Worked steps on a minibinder for an S51 peptidase

The target is a family S51 peptidase from Corynebacterium epidermidicanis: MLGSVDTVYVAGGETFDLLQVMHTSGAFEMLKDKVAAGLTYIGTSAGSVVAGPTIEHIAPMDSPEKAPDLHDYTGLSLVDACIVPHASGTIPAYPISVIEEIVAKFGERLPLQLLNDGQALLVEDGKATLI

The starting binder is: QKLSPKRKIIVMSDPYTLKDFLEFMIAYNSNLISDDDSFLIINHRKKDGVLGFFRITVAELRKAIDNDDGDFEEFFDSLPAFLN

The two are predicted to dock like this:
């Protein structure tokens, strides 16, 4: 139901629930198709994480158990990075030990991109720029 | 010519304020230039696990910023679903 808008914003929340709900609502395929056709995608927090190739790396920060029927963690694949939001260690719910756990468990295998609050990754014309 | 055939993807942690969010939206999304321009919000913070879809205009977002009541999270938590 994207009608005539040129831009979508996907808000934060719990990443595993978000991906599961995207699938059960049909939004996952719809968003992939619309972005391929020119829709601008903007995400924050969980909305940023689901835009990558997989969400598996965010398990230490979020709650896989909220989506027990989700078995395929493949993300929307709109960006080539596995985003780690809140990466400063200054957010009380996400202390630096959580960030360190993500890096230790996934950093060799996955293309992690840590973002502090206030940072963004812009992908335009196939080029990614940290801003 | 200048075909940017394309889509822009902006993925961020959290902006510090709703004003910062709007500035990112305008700067990187073809400059939402008119207050009548709108965008779709997808919000999954509804209690029953349902994905909410809301359309909002730049004018409505600016009004929320001017209201001074809105931090970023509180504003998006308060949005009603209207594109179910």
């Amino acid at each position: 139901m994207l009608g005539s808008v040129d831009t979508v914003y996907v808000a934060g929340g719990e990443t595993f629930d978000l991906l599961q709900v995207m699938h059960t609502s049909g939004a996952f395929e719809m968003l992939k198709d619309k972005v391929a056709a020119g829709l601008t995608y903007i995400g924050t927090s969980a909305g940023s994480v689901v835009a990558g190739p997989t969400i598996e790396h965010i398990a230490p920060m979020d709650s896989p158990e909220k989506a027990p029927d989700l078995h395929d963690y493949t993300g929307l694949s709109l960006v080539d990075a596995c985003i780690v939001p809140h990466a400063s260690g200054t957010i009380p719910a996400y202390p630096i030990s959580v960030i360190e756990e993500i890096v230790a468990k996934f950093g060799e295998r996955l293309p992690l991109q840590l973002l502090n609050d206030g940072q963004a990754l812009l992908v335009e014309d196939g080029k990614a720029t940290l801003i | 010519q200048k075909l940017s055939p394309k889509r822009k993807i902006i993925v961020m942690s959290d902006p510090y304020t709703l004003k910062d969010f709007l500035e990112f939206m305008i700067a990187y999304n073809s400059n939402l230039i008119s207050d009548d321009d709108s965008f779709l919000i997808i919000n999954h913070r509804k209690k029953d696990g349902v994905l909410g879809f809301f359309r909002i205009t730049v004018a409505e977002l600016r009004k929320a910023i001017d209201n001074d009541d809105g931090d970023f999270e509180e504003f998006f938590d308060s949005l009603p679903a209207f594109l179910n």

All structures here are computed rather than measured, so read every effect on binding as a prediction.

Will lysine in place of the binder's Met25, proline in place of Ser38, arginine in place of Leu40 and alanine in place of Leu51 strengthen predicted binding? No, it is far weaker. Leu40, in the second strand, pairs with target Thr7 and Tyr9 and touches Leu2 and Val8, while Met25 and Leu51 cover other hydrophobic target residues. The variant has no reliable modeled pose, perhaps because charges enter greasy sites and proline interrupts a strand.

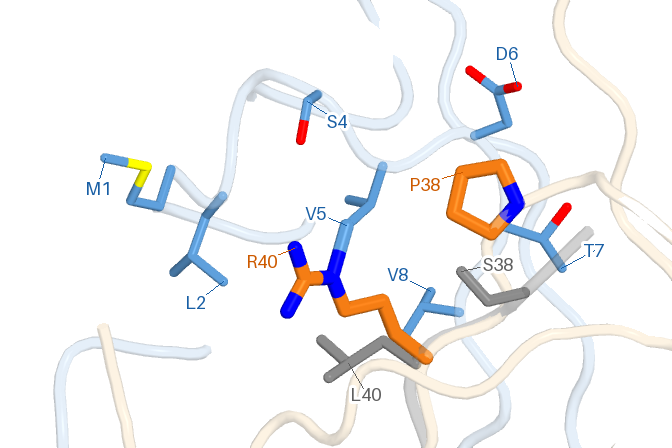
Arginine for Leu40 and proline for Ser38 near target Leu2, Val5 and Val8, with old side chains gray, new ones orange and target residues blue. Throughout, dashed lines are the polar contacts of just the one model drawn; some don't hold up in repeat predictions, and the text doesn't count them.

Do leucine in place of Asp14 and methionine in place of Phe76 affect predicted binding? They seem to: it weakens. Loop residue Leu14 escapes the like charge of target Asp117 but loses the backbone hydrogen bond to target Gly118. In the third helix, Met76 gives up phenylalanine's contact with target Tyr9, and the pose shifts.

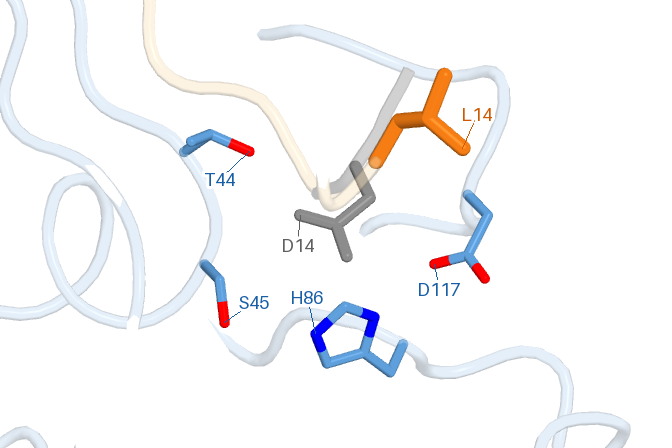
Leucine for Asp14 beside target His86 and Asp117.

Would one expect tyrosine in place of Ile9 and asparagine in place of Val11 to bind less well than the working design? No, comparable binding is predicted. Both first-strand residues keep their backbone bonds, to target Val123 and Leu121, despite touching fewer target side chains. Strand pairing may explain the tolerance. The starting binder remains the working design.

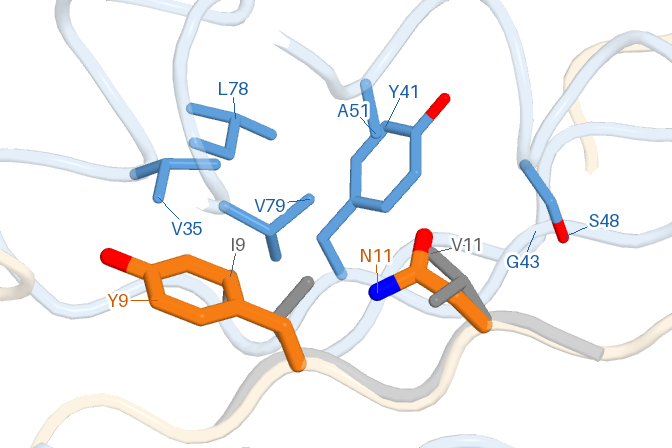
Tyrosine for Ile9 and asparagine for Val11 near target Val35, Ser48 and Leu78.

How do glycine in place of Arg7, valine in place of Lys8, isoleucine in place of Ser38 and isoleucine in place of Phe39 change predicted affinity? They probably raise it. Just before the first strand, Gly7 sheds arginine's packing, while Val8 trades a salt bridge with target Glu124 for contacts with target Thr40 and Leu122. In the second strand, Ile38 settles against target Val5, and Ile39 keeps target Thr7 but loses Tyr9. Beta-branched residues suit extended backbones, which may help, though no replacement is isolated. All four enter the working design.

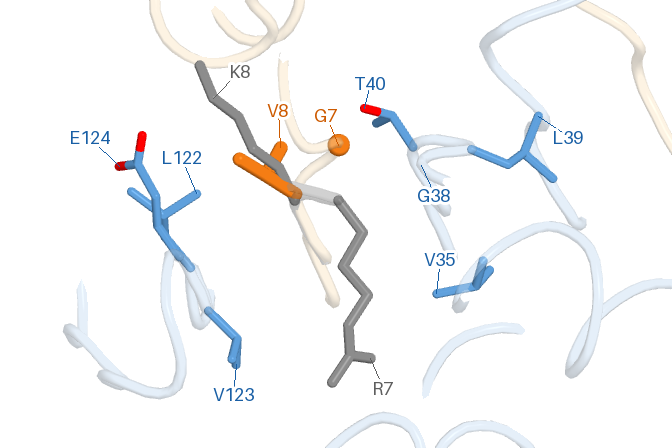
Valine for Lys8 and glycine for Arg7 near target Gly38, Thr40, Leu122 and Glu124.

What do leucine in place of Val11 and aspartate in place of Asn31 do to modeled affinity? They reduce it. Leu11 reaches further, to target Tyr41 and Ala51, but loop residue Asp31 loses asparagine's hydrogen bonds to target Asp6, Gly38 and Thr40. Aspartate cannot donate to backbone carbonyls and may be repelled by that Asp6.

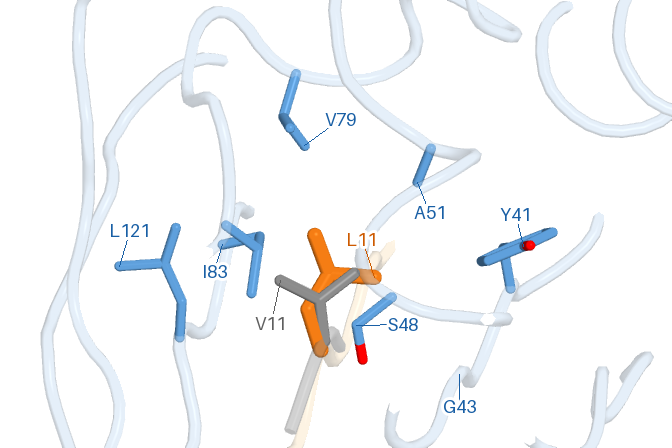
Leucine for Val11 among target Tyr41, Ala51, Val79 and Ile83.

Is asparagine in place of Asp14, with tyrosine in place of both Phe24 and Phe76 and serine in place of Asn43, a predicted gain, loss or neutral change? A loss. Asn14 drops the bond to target Gly118, and first-helix Tyr24 exchanges packing against target Ala120 and Ile131 for a hydrogen bond to Gly118. Ser43 and Tyr76 both meet target Ala11, but Tyr76 leaves target Tyr9. The lost hydrophobic contacts may outweigh the additions.

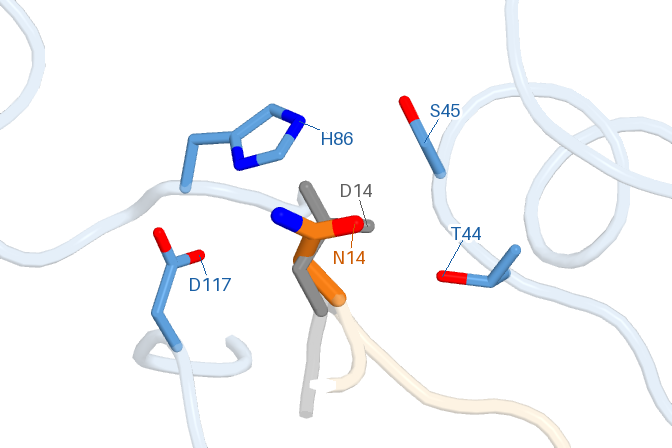
Asparagine for Asp14 near target Thr44, His86 and Asp117.

Will glutamine in place of Val8, leucine in place of Ile9, tryptophan in place of Met25 and glutamate in place of Arg55 let the binder engage more strongly in the model? No, less strongly. Gln8 adds a hydrogen bond to target Glu124, Trp25 adds target Thr7, and Glu55 stays peripheral. However, Leu9 loses target Tyr41, and the binder's Phe21 and Phe24 lose target Tyr9 and Ala120. Bulky tryptophan may disturb their shared helix.

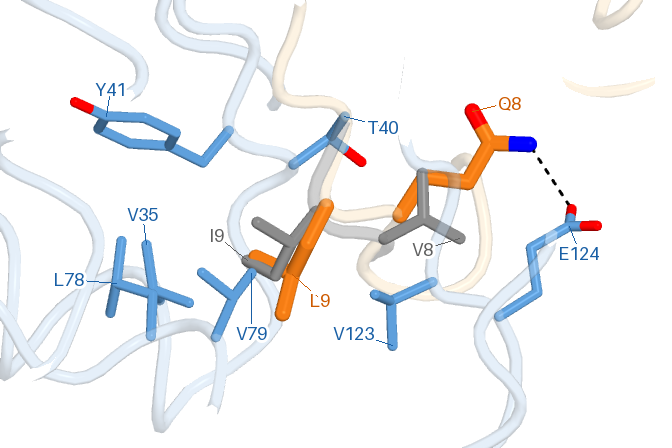
Leucine for Ile9 and glutamine for Val8 near target Tyr41, Val123 and Glu124.

Do serine in place of Ile10, tyrosine in place of Phe21, threonine in place of Ile42 and tryptophan in place of Phe76 affect predicted binding? They appear to: it weakens greatly. Ser10 keeps its strand pairing but loses target Ile42 and Leu122, and the binder's Thr42 loses target Val8 and Leu31. Tyr21 holds its contacts, while Trp76 leaves target Tyr9. Small polar residues probably leave hydrophobic surface uncovered along both strands.

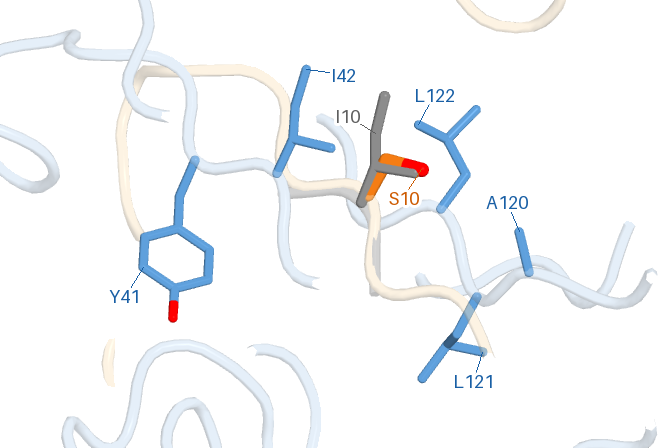
Serine for Ile10 beside target Ile42 and Leu122.

Would one anticipate weaker binding with leucine in place of Met12, glutamine in place of Ser13, valine in place of Arg55 and tyrosine in place of Phe72? Yes, weaker binding is predicted. Leu12 keeps most of methionine's contacts, and Val55 had little to lose. At the first strand's end, serine bonds to target Ser45, His86, Asp117 and Gln119, whereas Gln13 retains only His86, suggesting a cramped site. Third-helix Tyr72 also leaves target Tyr9 and Thr44.

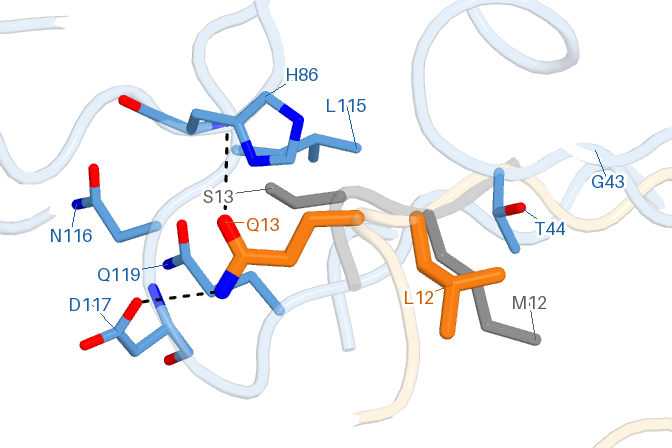
Leucine for Met12 and glutamine for Ser13 near target Thr44, His86 and Asp117.

How do tyrosine in place of Asp14, asparagine in place of Ile39, arginine in place of Asp48 and lysine in place of Leu51 change predicted affinity? They probably lower it sharply. Asp48 has no lasting target contact, but Asp14, Ile39 and Leu51 meet target Gly118, Thr7 and Val21 respectively. No trustworthy pose emerges, so crowding at position 14 and lost hydrophobic cover are only guesses.

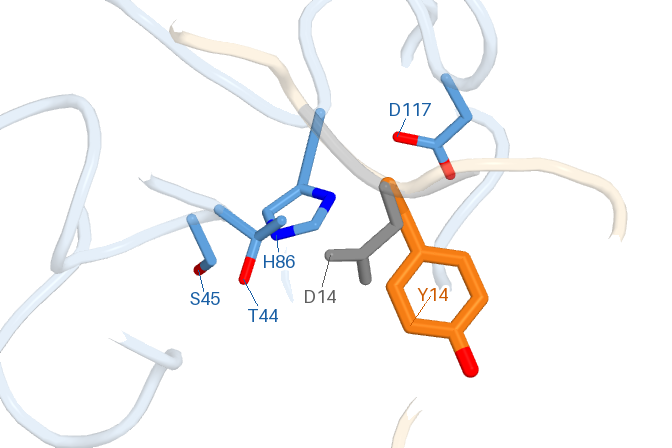
Tyrosine for Asp14 near target Ser45, His86 and Asp117.

What do methionine in place of Leu32 and leucine in place of Ile38 do to computed affinity? They reduce it. Loop residue 32 loses only a glancing touch on target Thr7, while Leu38 keeps target Val5 and adds a backbone bond to target Asp6. The binder's His44 leaves target Gly13, but the contacts offer no clear explanation.

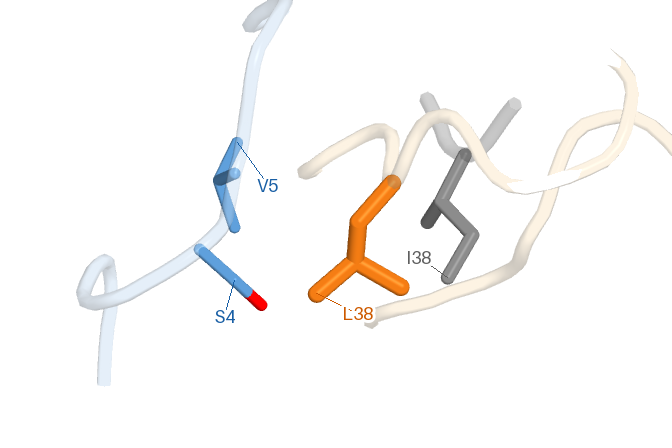
Leucine for Ile38 beside target Ser4 and Val5.

Is glycine in place of Asp14, with histidine in place of Tyr28, a predicted gain, loss or neutral change? A gain. Gly14 removes the charge near target Asp117 and, unlike leucine or asparagine, preserves the bond to target Gly118. The loop rearranges: the binder's Ser13 also bonds to Gly118 and Pro15 meets Asp117, though bonds to target Ser45 go. First-helix His28 keeps target Leu122 but loses Ile131. Glycine's flexibility is a plausible cause, but the pair shares the credit, and both enter the working design.

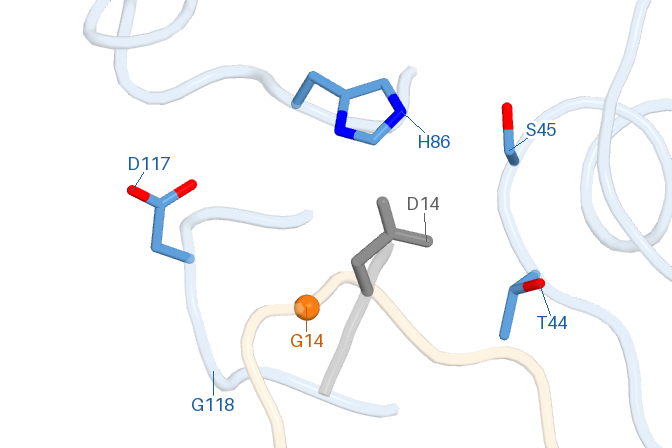
Glycine for Asp14 beside target Asp117 and Gly118.

Will methionine in place of Leu18 and arginine in place of Asn29 strengthen modeled binding? No, it is much weaker. Position 18, in the first helix, has no stable target contact either way. Loop residue Arg29 gains a salt bridge with target Asp6 but abandons target Thr40, as does the binder's Val8. The long side chain may unsettle this edge of the interface.

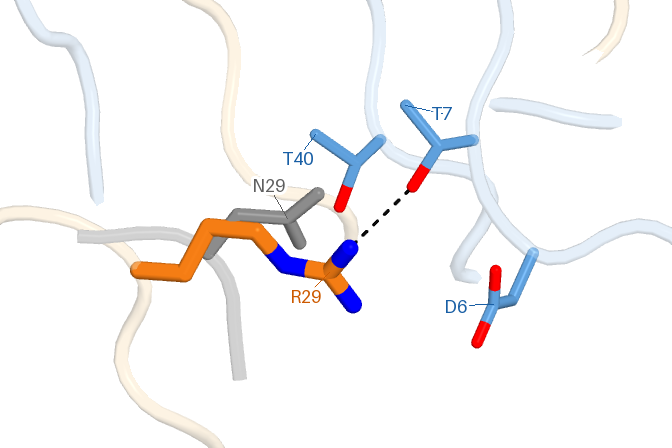
Arginine for Asn29 near target Asp6, Thr7 and Thr40.

Do arginine in place of Ile9 and leucine in place of Val11 affect predicted binding? They seem to: it falls steeply. Arg9 bonds to the backbone of target Leu78 but loses packing against target Val35, Tyr41 and Leu78, while Leu11 again broadens its contacts. Since tyrosine was tolerated at position 9, charge in this hydrophobic site is suspect, although Leu11 may contribute.

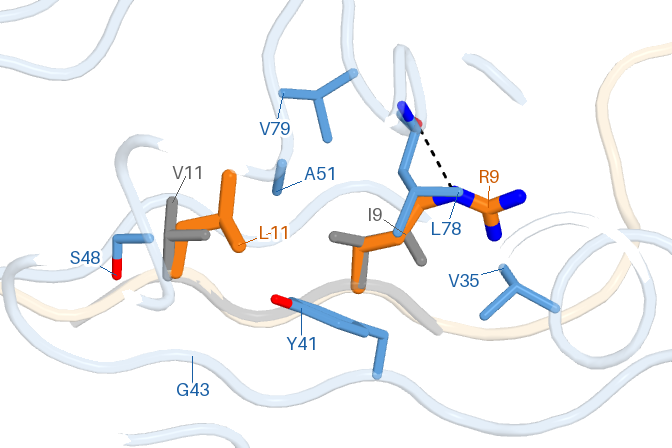
Arginine for Ile9 and leucine for Val11 among target Val35, Tyr41, Leu78 and Val79.

Would one expect weaker binding with arginine in place of Lys2, tyrosine in place of both Phe21 and Phe24, and glutamate in place of Asn31? Yes, far weaker binding is predicted. Position 2 stays clear of the target, while Tyr21 loses target Tyr9 and Tyr24 loses target Ala120. Like aspartate earlier, Glu31 forfeits asparagine's hydrogen bonds, again suggesting that an acid is unwelcome there.

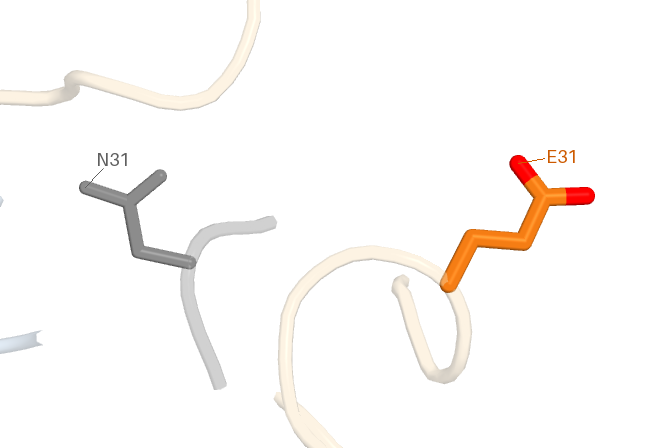
Glutamate for Asn31, with the old binder laid onto the new pose and no target residue close enough to draw.

How do arginine in place of Met25, tyrosine in place of both Asn29 and Phe72, and isoleucine in place of Leu51 change predicted affinity? They probably lower it greatly. Arg25 leaves target Ile42 for Asp6 and Thr40, Tyr29 loses the bonds to target Thr7 and Thr40, and Tyr72 again disengages. Loop residue Ile51 adds target Leu18, but the pose shifts, plausibly because those anchors are gone.

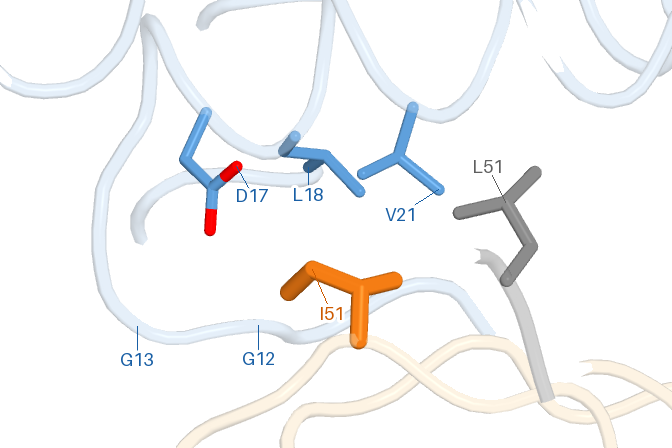
Isoleucine for Leu51 near target Leu18 and Val21, with the old binder laid onto the new pose.

What do glycine in place of Val11, valine in place of Ser13, alanine in place of Tyr16 and arginine in place of Phe72 do to modeled affinity? They reduce it severely. Gly11 loses its hold on target Ile83 and Leu121, and Val13 its bonds to target His86, Gly118 and Gln119. Ala16 and Arg72 no longer engage the target. The pose moves, probably because the first strand loses its grip.

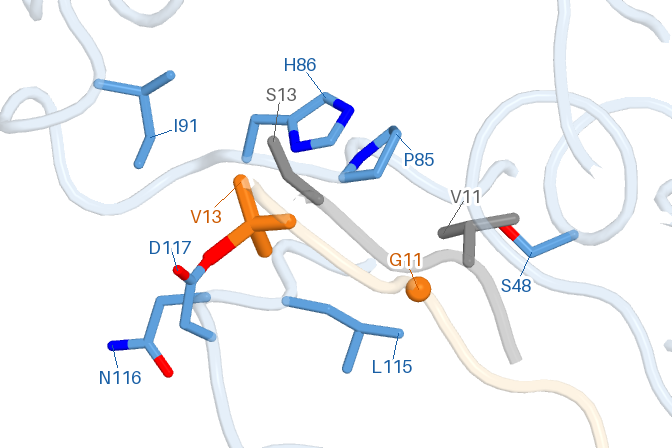
Glycine for Val11 and valine for Ser13 near target Ser48, His86 and Asp117, with the old binder laid onto the new pose.

The best design carries Gly7, Val8, Gly14, His28, Ile38 and Ile39, and is predicted to bind far better than the start: QKLSPKGVIIVMSGPYTLKDFLEFMIAHNSNLISDDDIILIINHRKKDGVLGFFRITVAELRKAIDNDDGDFEEFFDSLPAFLN

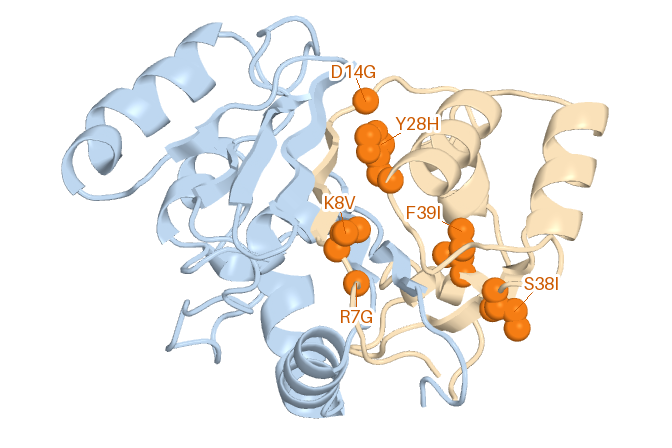
The final complex, with the target pale blue, the binder pale orange and side chains that differ from the start as orange spheres.

The predictions favor a binder with two paired strands, one running between the target's Tyr41 to Gly43 and Gln119 to Val123, the other along its Thr7 to Ala11. On the binder, they favor hydrophobic residues at 10, 40 and 42, and uncharged ones at 9 and 11, where isoleucine and valine serve but some variation is tolerated. Small Ser13 and Gly14 suit the turn by target Asp117, while Asn29 and Asn31 supply neutral hydrogen bonds around target Thr40. Phenylalanines at 21, 24, 72 and 76, with Met25 and Leu51, cover the surrounding hydrophobic surface.

Because the replacements came in groups, each preference is an inference. Still, the models argue against charges in hydrophobic sites, bulk at 13 or 14, acids at 31, larger aromatics in place of those phenylalanines, and salt bridges gained at the cost of existing packing and hydrogen bonds.